The target is a Macro domain-containing protein from Sphingobacteriaceae.

Target sequence: MMDSEDVIQVNTVGVMGKGIALQFKNEFAYNYSVYRKACLAGEFKVGNLLVVEDINLLLGERLIINFPTKTHWRLPSEYNYIEQGLLSLATFMVR

Starting nanobody (VHH), numbered sequentially along the chain: QVQLQESGGGLVQAGGSLRLSCAAAGRDATIYEYGWFRQAPGKEREFVGTMFVKGGTTYYADSVKGRFIISRDNAKNTVYLQMNSLKPEDTAVYYCAAKAPGSSSRRPNIYWGQGTQVTVSS

The predicted pose of the binder on its target:
């Protein structure tokens, strides 16, 4: 059945520095490279999703949905950003 | 493109040890992860273990945990599988795998070696 998608909460400055985010960065390093490049180029903003096809040898193929809930890793998530992101996610999932 | 070449397979008595090597070659490819898989006759290919290059974290199948060790030589783009306390059940063709950028650049790709036979006699 479908356990091949992962939704992760991220910021838009390109940092996955602690805890589960750091583990995810290391275990899906291709996703991290795409995510960071998009952040640094200013191409990834709250209200939109960044969807990356990744893989690792432990878990196999994964569709990673980078869900931006913050504009900076020090800041809390904003309610409005979460609402916009959820709408984008719902639209993506129906397709 | 990444090419993988395994070596070090052979015949070994139960209880013995063997070290497999996997040399990676290719154009300037970043390798994100190395893995080892094995396939015994009449069975599906099974996961043995993996090493994530960033961070150095390893994971192993329960059947080999504590007996097999993955290591890497940073200078030579070579990964190793040290197999200790070998059992007849470890008899299989062992495959090296590597995760690296794909040629189309839309997703990473898994590259596979040709395999090396390991046979463990009673």
């Amino acid at each position: 059945m479908m356990d091949s998608e992962d939704v992760i909460q991220v910021n838009t400055v390109g940092v996955m520095g602690k805890g589960i985010a750091l583990q995810f960065k290391n275990e899906f390093a291709y996703n991290y490279s795409v995510y960071r490049k998009a952040c640094l180029a200013g191409e990834f903003k709250v209200g939109n999703l960044l969807v990356v096809e990744d893989i690792n040898l432990l878990l196999g193929e994964r569709l990673i949905i980078n869900f931006p809930t913050k504009t900076h890793w020090r800041l809390p998530s904003e309610y409005n950003y979460i609402e916009q992101g959820l709408l984008s996610l719902a639209t993506f999932m129906v397709r | 493109q990444v090419q993988l070449q395994e070596s070090g397979g052979g015949l070994v008595q139960a209880g013995g040890s063997l070290r497999l090597s996997c040399a990676a070659a290719g154009r300037d490819a970043t390798i994100y992860e190395y893995g080892w898989f094995r396939q015994a006759p009449g069975k599906e290919r099974e996961f043995v273990g993996t090493m994530f290059v960033k961070g150095g974290t390893t994971y192993y199948a329960d059947s080999v945990k504590g007996r097999f060790i993955i290591s890497r030589d940073n200078a030579k783009n070579t990964v190793y599988l040290q197999m200790n306390s070998l059992k007849p059940e470890d008899t299989a063709v062992y495959y090296c795998a590597a995760k690296a950028p794909g040629s189309s650049s839309r997703r990473p790709n898994i590259y596979w070696g040709q395999g090396t036979q390991v046979t463990v006699s009673s």

All structures and binding effects here are computational predictions, with no experimental measurement behind them.

## Step 1: I110N

The predicted effect of I110N on binding is neutral. In CDR3, I110 rests against target I55 and L57, and the polar asparagine keeps both contacts. Binder K99 picks up L57, while binder E33 and F52 lose target N56 and binder Y59 loses target L58. The starting design remains the incumbent.

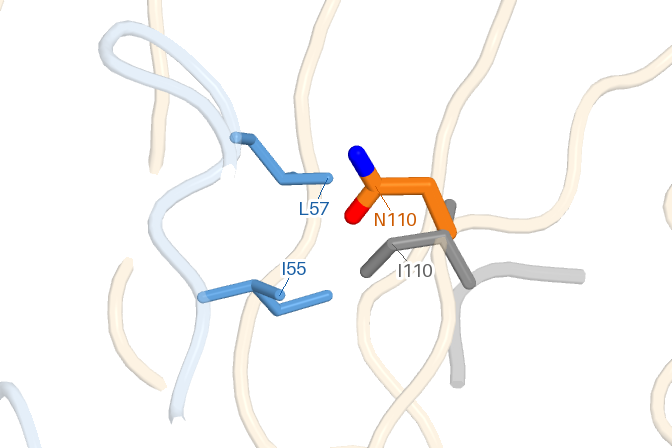
I110N beside target I55 and L57, with the old side chain gray, the new one orange and target residues blue. Dashes in these pictures mark polar contacts in a single prediction; the description keeps to bonds found in a majority of the models.

## Step 2: K54P

If the binder undergoes K54P, its complex with the target is expected to form more readily. Lysine and proline at this CDR2 position both lie against N26 in a target helix, so the contacts do not explain the gain. Proline may help by stiffening the loop or by replacing a flexible, charged side chain. K54P enters the incumbent.

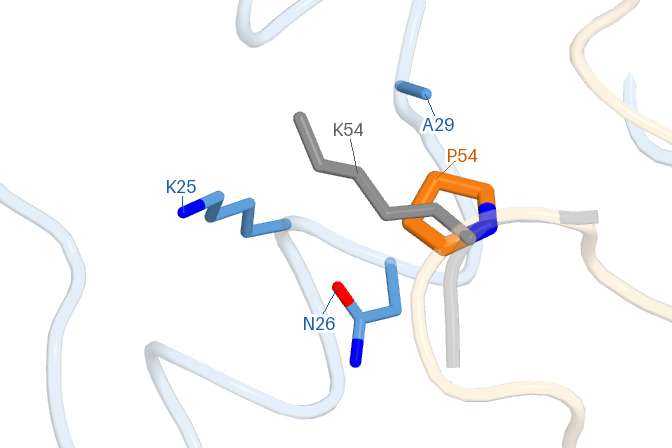
K54P with target K25, N26 and A29.

## Step 3: K99V + I110V

The sequence containing K99V + I110V is predicted to bind more tightly. In CDR3, K99 forms a salt bridge with target D54, lies against I55 and hydrogen-bonds to its backbone. V99 gives all this up for contact with target L57, while V110 keeps the isoleucine's contacts with I55 and L57.

Compact nonpolar side chains plausibly suit this greasy patch, and a salt bridge may barely repay the cost of stripping water from its charges. Neither mutation is tested alone, and both are carried forward.

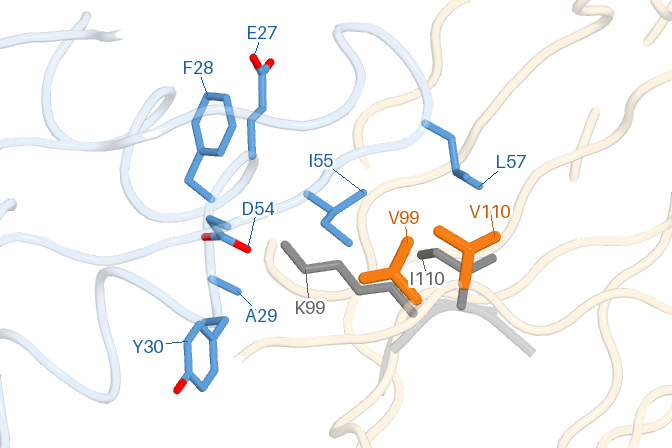
K99V + I110V with nearby target residues, including D54, I55 and L57.

## Step 4: Y59L + N109Y

For Y59L + N109Y, the computed call is strongly unfavorable. In the incumbent, CDR2 residue Y59 hydrogen-bonds to target Q23 and E27 and leans on L58, whereas N109 in CDR3 has no consistent contact. The variant cannot be placed reliably on the target. Leucine's inability to make those hydrogen bonds is one possible cause, but a bulky Y109 could also disturb CDR3. The pair is dropped.

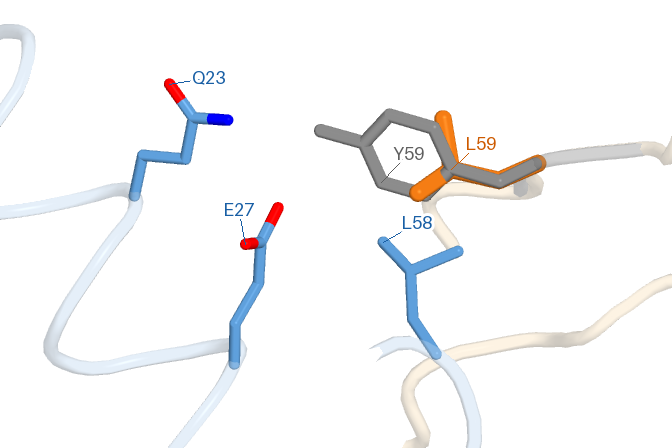
Y59L near target Q23, E27 and L58, with the variant laid onto the earlier design's pose.

## Step 5: E33Y + Y34Q

With E33Y + Y34Q, the complex is expected to form far less readily. Binder E33, in CDR1, lies along target N56 and L57 and hydrogen-bonds to the L57 backbone, while its neighbor Y34 only grazes L57. No dependable binding geometry emerges for the variant. A tyrosine at 33 may be unable to reproduce that hydrogen bond, though losing the ring at 34 could also unsettle the binder. Neither mutation is kept.

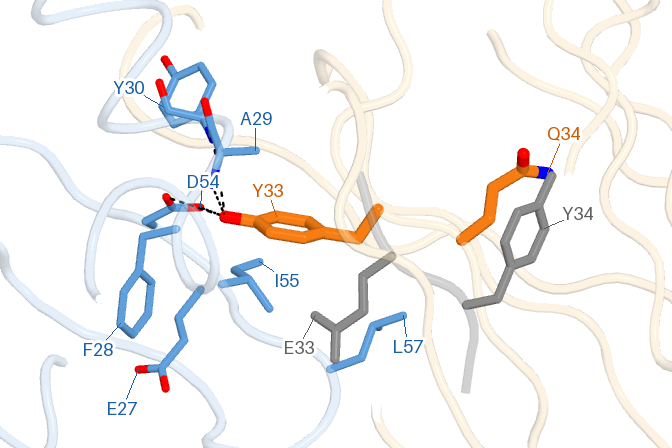
E33Y + Y34Q with surrounding target residues, including Y30, I55 and L57.

## Step 6: P54L + A97G

The sequence with P54L + A97G binds about as tightly as the incumbent in the model. L54 meets target K25 where proline met N26. In CDR3, removing the A97 methyl leaves only a faint contact with target L57, while binder F52 gains target N26 and L58. These changes may offset one another, or each may matter little. The incumbent stands.

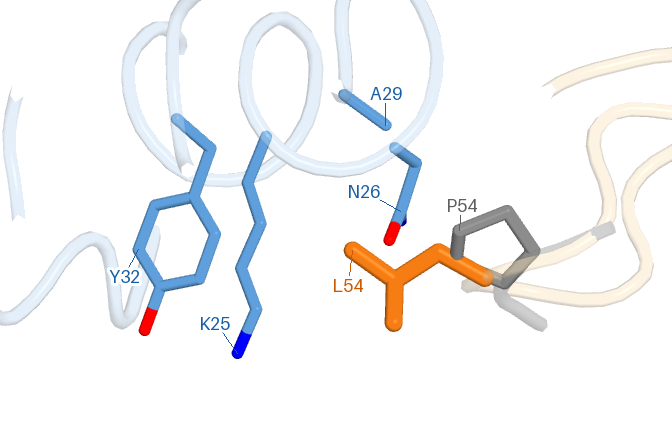
P54L with target K25, N26, A29 and Y32.

## Step 7: G35F + P108T

G35F + P108T is predicted to be strongly unfavorable for binding. G35 in CDR1 just brushes target L57, and P108 in CDR3 sits against target Y30, D54 and I55. The variant's placement is too uncertain to yield contacts. Phenylalanine might fill space that L57 needs, and threonine gives up proline's rigidity while adding a polar group. Either could be responsible, and both are discarded.

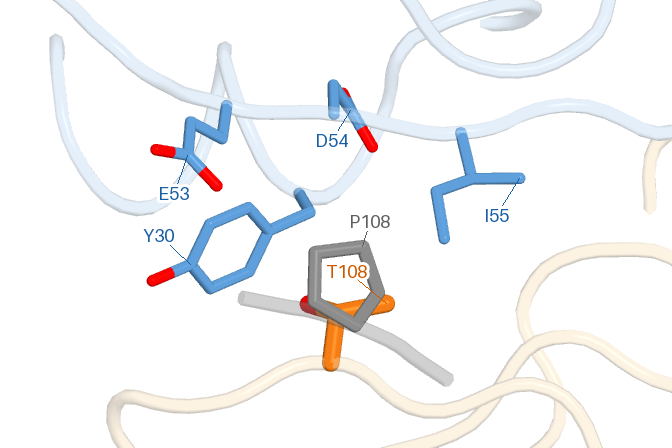
P108T near target Y30, E53, D54 and I55, with the variant laid onto the earlier design's pose.

## Step 8: Y34V + P54V

After Y34V + P54V, the complex is expected to form about as readily as before. Binder position 34 stays at the fringe of target L57, and V54 only skims target N26 and A29. Tolerance of valine suggests that the ring at 34 is dispensable, which shifts suspicion in step 5 toward E33Y without clearing glutamine. The incumbent is unchanged.

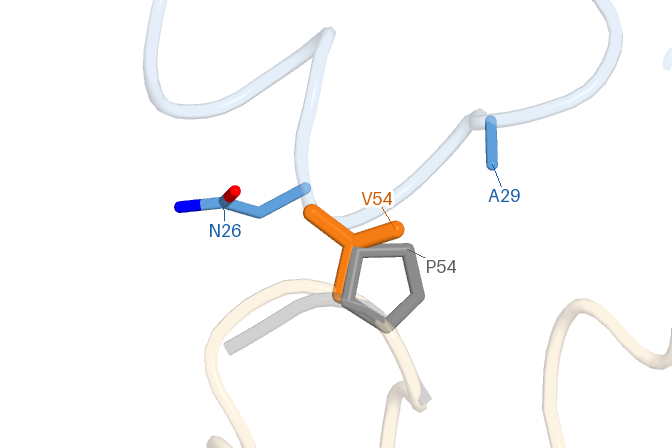
P54V with target N26 and A29.

## Step 9: G35R + G55A

The sequence carrying G35R + G55A is predicted to bind far more loosely. Both binder glycines make only glancing contact, G35 with target L57 and G55, in CDR2, with target N26. The variant finds no credible position on the target. Arginine would bring bulk and charge next to a leucine, while alanine could strain a turn that relies on glycine's backbone freedom. Both glycines stay.

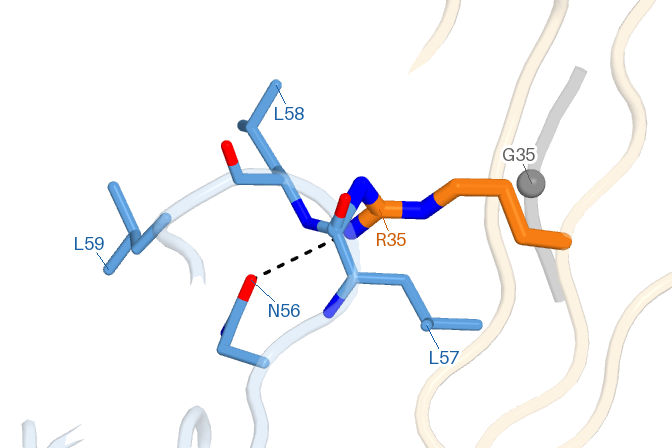
G35R with target N56, L57, L58 and L59.

## Step 10: E33F + A97V

The computed verdict on E33F + A97V is strongly unfavorable. Both binder positions normally contact target L57, and the variant's binding mode is unresolved. Phenylalanine cannot replace the hydrogen bond from E33 to the L57 backbone, and valine adds bulk beside the same leucine. The result echoes step 5, although A97V may share the blame. The pair is set aside.

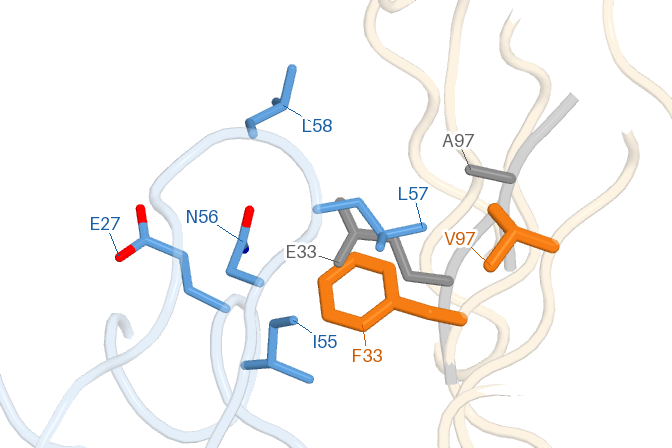
E33F + A97V with target E27, I55, N56, L57 and L58.

## Step 11: R106P

If the binder takes on R106P, the complex is predicted to form about as readily. CDR3 residue R106 hydrogen-bonds to target Y30 through its own backbone. Proline, which has no backbone NH, instead rests against Y30, and binder F52 gains target L58. The exchange appears roughly even, suggesting that the arginine side chain adds little. R106 is retained.

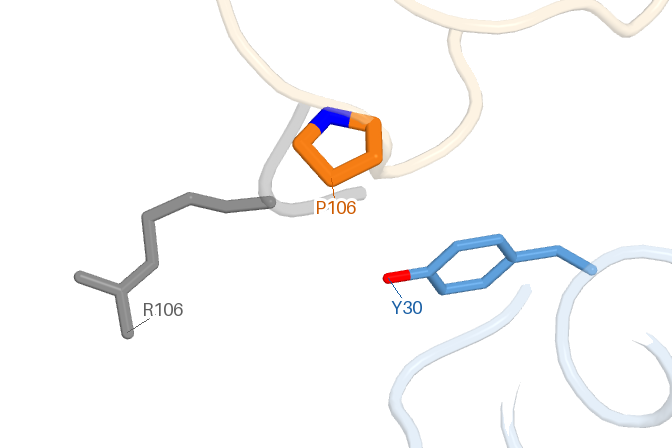
R106P beside target Y30, with the old binder laid onto the new pose.

## Step 12: E33R + P54L

The sequence containing E33R + P54L is expected to bind far more loosely. It has no trustworthy docked arrangement to compare with the contacts of E33 to target N56 and L57, or of P54 to target N26. Since P54L is tolerated in step 6, E33R is the likelier cause. Arginine reverses the charge and cannot accept a hydrogen bond as glutamate does. The incumbent holds.

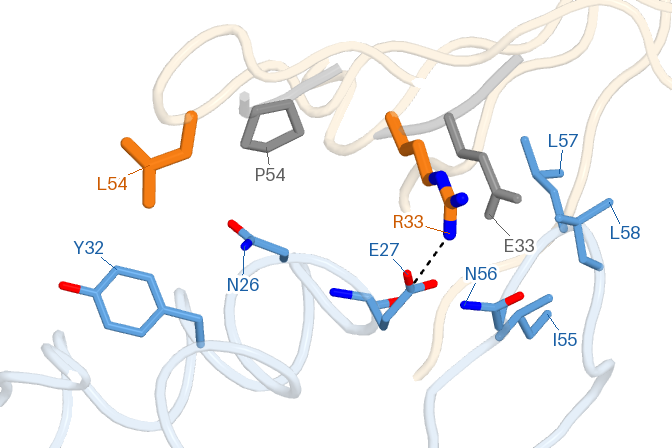
E33R + P54L with nearby target residues, including N26, N56 and L57.

## Step 13: F52M + P101K

For F52M + P101K, the predicted call is favorable. In CDR2, F52 lies against target E27 and N56, whereas M52 reaches A29 on the helix. In CDR3, P101 has no regular partner, but K101 lies against target Y30, perhaps using its aliphatic stem to cover the ring.

Elsewhere, binder T50 gains target L57, V99 gains I55, and P54 shifts from N26 to A29. The hydrogen bonds from binder Y59 to target E27 and from R106 to Y30 disappear. Better nonpolar contact seems to outweigh those losses, though credit cannot be divided between the mutations. Both join the incumbent.

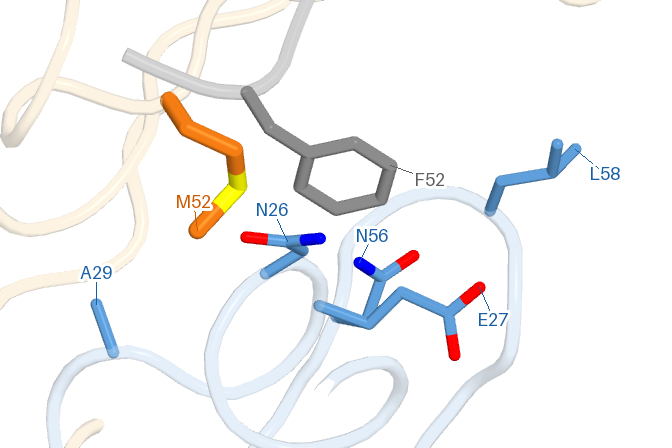
F52M with target N26, E27, A29, N56 and L58.

## Step 14: R107Y + P108I

With R107Y + P108I, the modelled complex forms about as readily. In CDR3, R107 makes salt bridges with target E53 and E61 and touches I55, but tyrosine keeps only contact with E53. I108 preserves the proline's contacts with target Y30 and D54 and adds I55, while binder Y32 gains a hydrogen bond to target S33. Either these gains compensate or the salt bridges are worth little. The pair is not adopted.

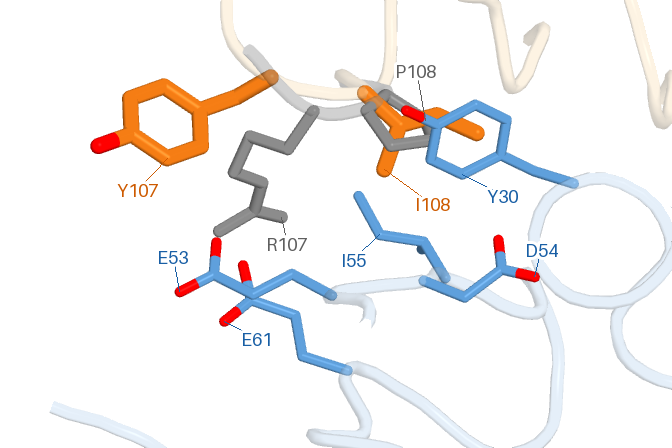
R107Y + P108I with target Y30, E53, D54, I55 and E61.

## Step 15: S104G + R106P

The sequence with S104G + R106P is predicted to bind with essentially unchanged tightness. CDR3 position 104 makes no lasting target contact as either serine or glycine. R106 now only grazes target Y30, and proline does the same. This stretch of the loop appears peripheral, in keeping with step 11, and the incumbent stays.

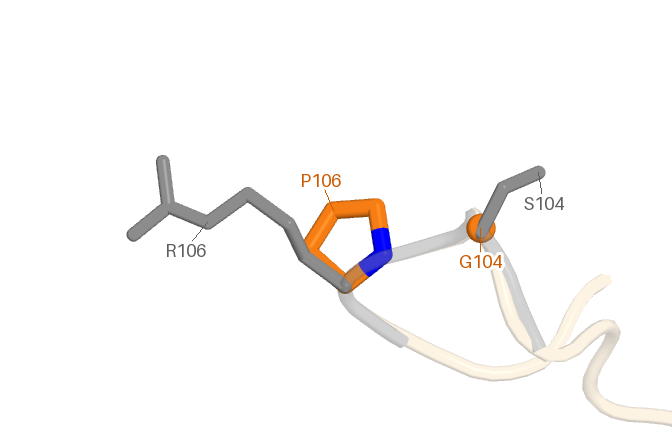
S104G + R106P, with no target residue close enough to be drawn.

## Step 16: G35V + G102Y

The computed effect of G35V + G102Y on binding is unfavorable. V35 presses against target L57, which glycine only brushes, and CDR3 position 102 stays clear of the target in both forms. Meanwhile, binder F37 and T50 lose L57, and binder Y59 loses L58. The valine may be holding this target loop away from its other partners. Neither mutation is retained.

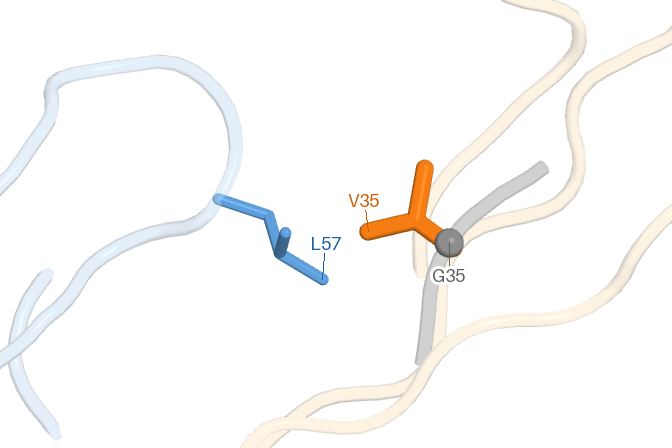
G35V beside target L57.

## Step 17: G35V

If the binder undergoes G35V alone, the complex is expected to form less readily. V35 again meets target L57, and the same contacts from binder F37, T50 and Y59 vanish, so G102Y is not needed for the decline. Glycine seems to leave a hollow for L57, which would also fit the larger predicted losses in variants carrying phenylalanine or arginine here. A new hydrophobic contact can cost more than it adds. G35 stays.

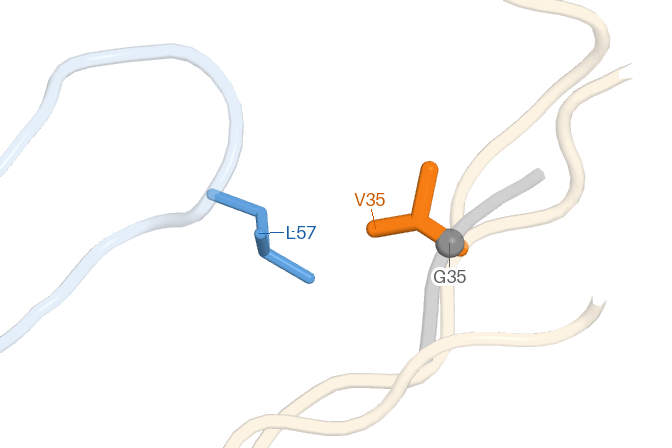
The single mutation G35V next to target L57.

## Step 18: G35V + S104G

The sequence containing G35V + S104G binds more loosely in the prediction. V35 contacts target L57, and position 104 remains away from the target. Binder M52 gains target E27, but binder E33, F37 and T50 all lose their packing against L57. This resembles the crowding inferred for G35V alone, with no rescue from S104G. The pair is dropped.

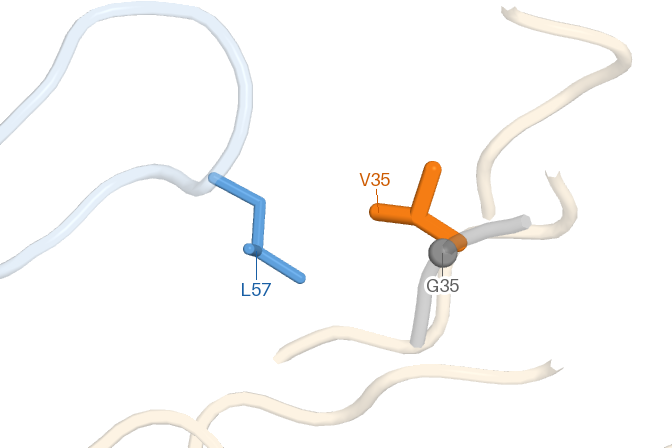
G35V and target L57 in the G35V + S104G variant.

## The resulting design

The best design overall is the incumbent from step 13, carrying F52M + K54P + K99V + P101K + I110V. It is predicted to bind far better than the starting nanobody, with moderate confidence in the modelled interface.

Final sequence: QVQLQESGGGLVQAGGSLRLSCAAAGRDATIYEYGWFRQAPGKEREFVGTMMVPGGTTYYADSVKGRFIISRDNAKNTVYLQMNSLKPEDTAVYYCAAVAKGSSSRRPNVYWGQGTQVTVSS

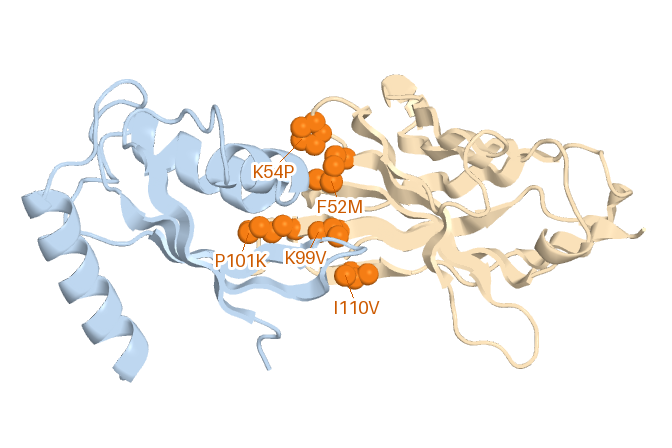
The whole final complex, with the target pale blue, the binder pale orange and side chains that differ from the start as orange spheres.

## What the target wants

The predictions favor a roomy, mostly nonpolar pocket for target L57, lined by binder F37, T50, A97, V99 and V110, with glycine at 35 leaving space. The two valines also cover target I55, while binder F47 and Y59 hold L58. Glutamate is favored at binder position 33, where it hydrogen-bonds to the L57 backbone.

On the target helix, the favored design covers A29 with binder Y32, M52 and P54, and Y30 with binder Y32, K101 and P108. Position 54 appears to accept proline, leucine or valine. Salt bridges look negotiable: the one to target D54 is lost in an improved design, and those from binder R107 to E53 and E61 can be traded away alongside P108I. Binder positions 104 and 106 offer little in the variants tried.

The clearest thing to avoid is added bulk at binder position 35, where even valine weakens predicted binding. Aromatic or positive residues at 33 also look poor, although each is tested with a second mutation. Y59L, N109Y, P108T, G55A, A97V and Y34Q appear only in pairs predicted to bind far worse, so they warrant caution, but their individual effects are unknown.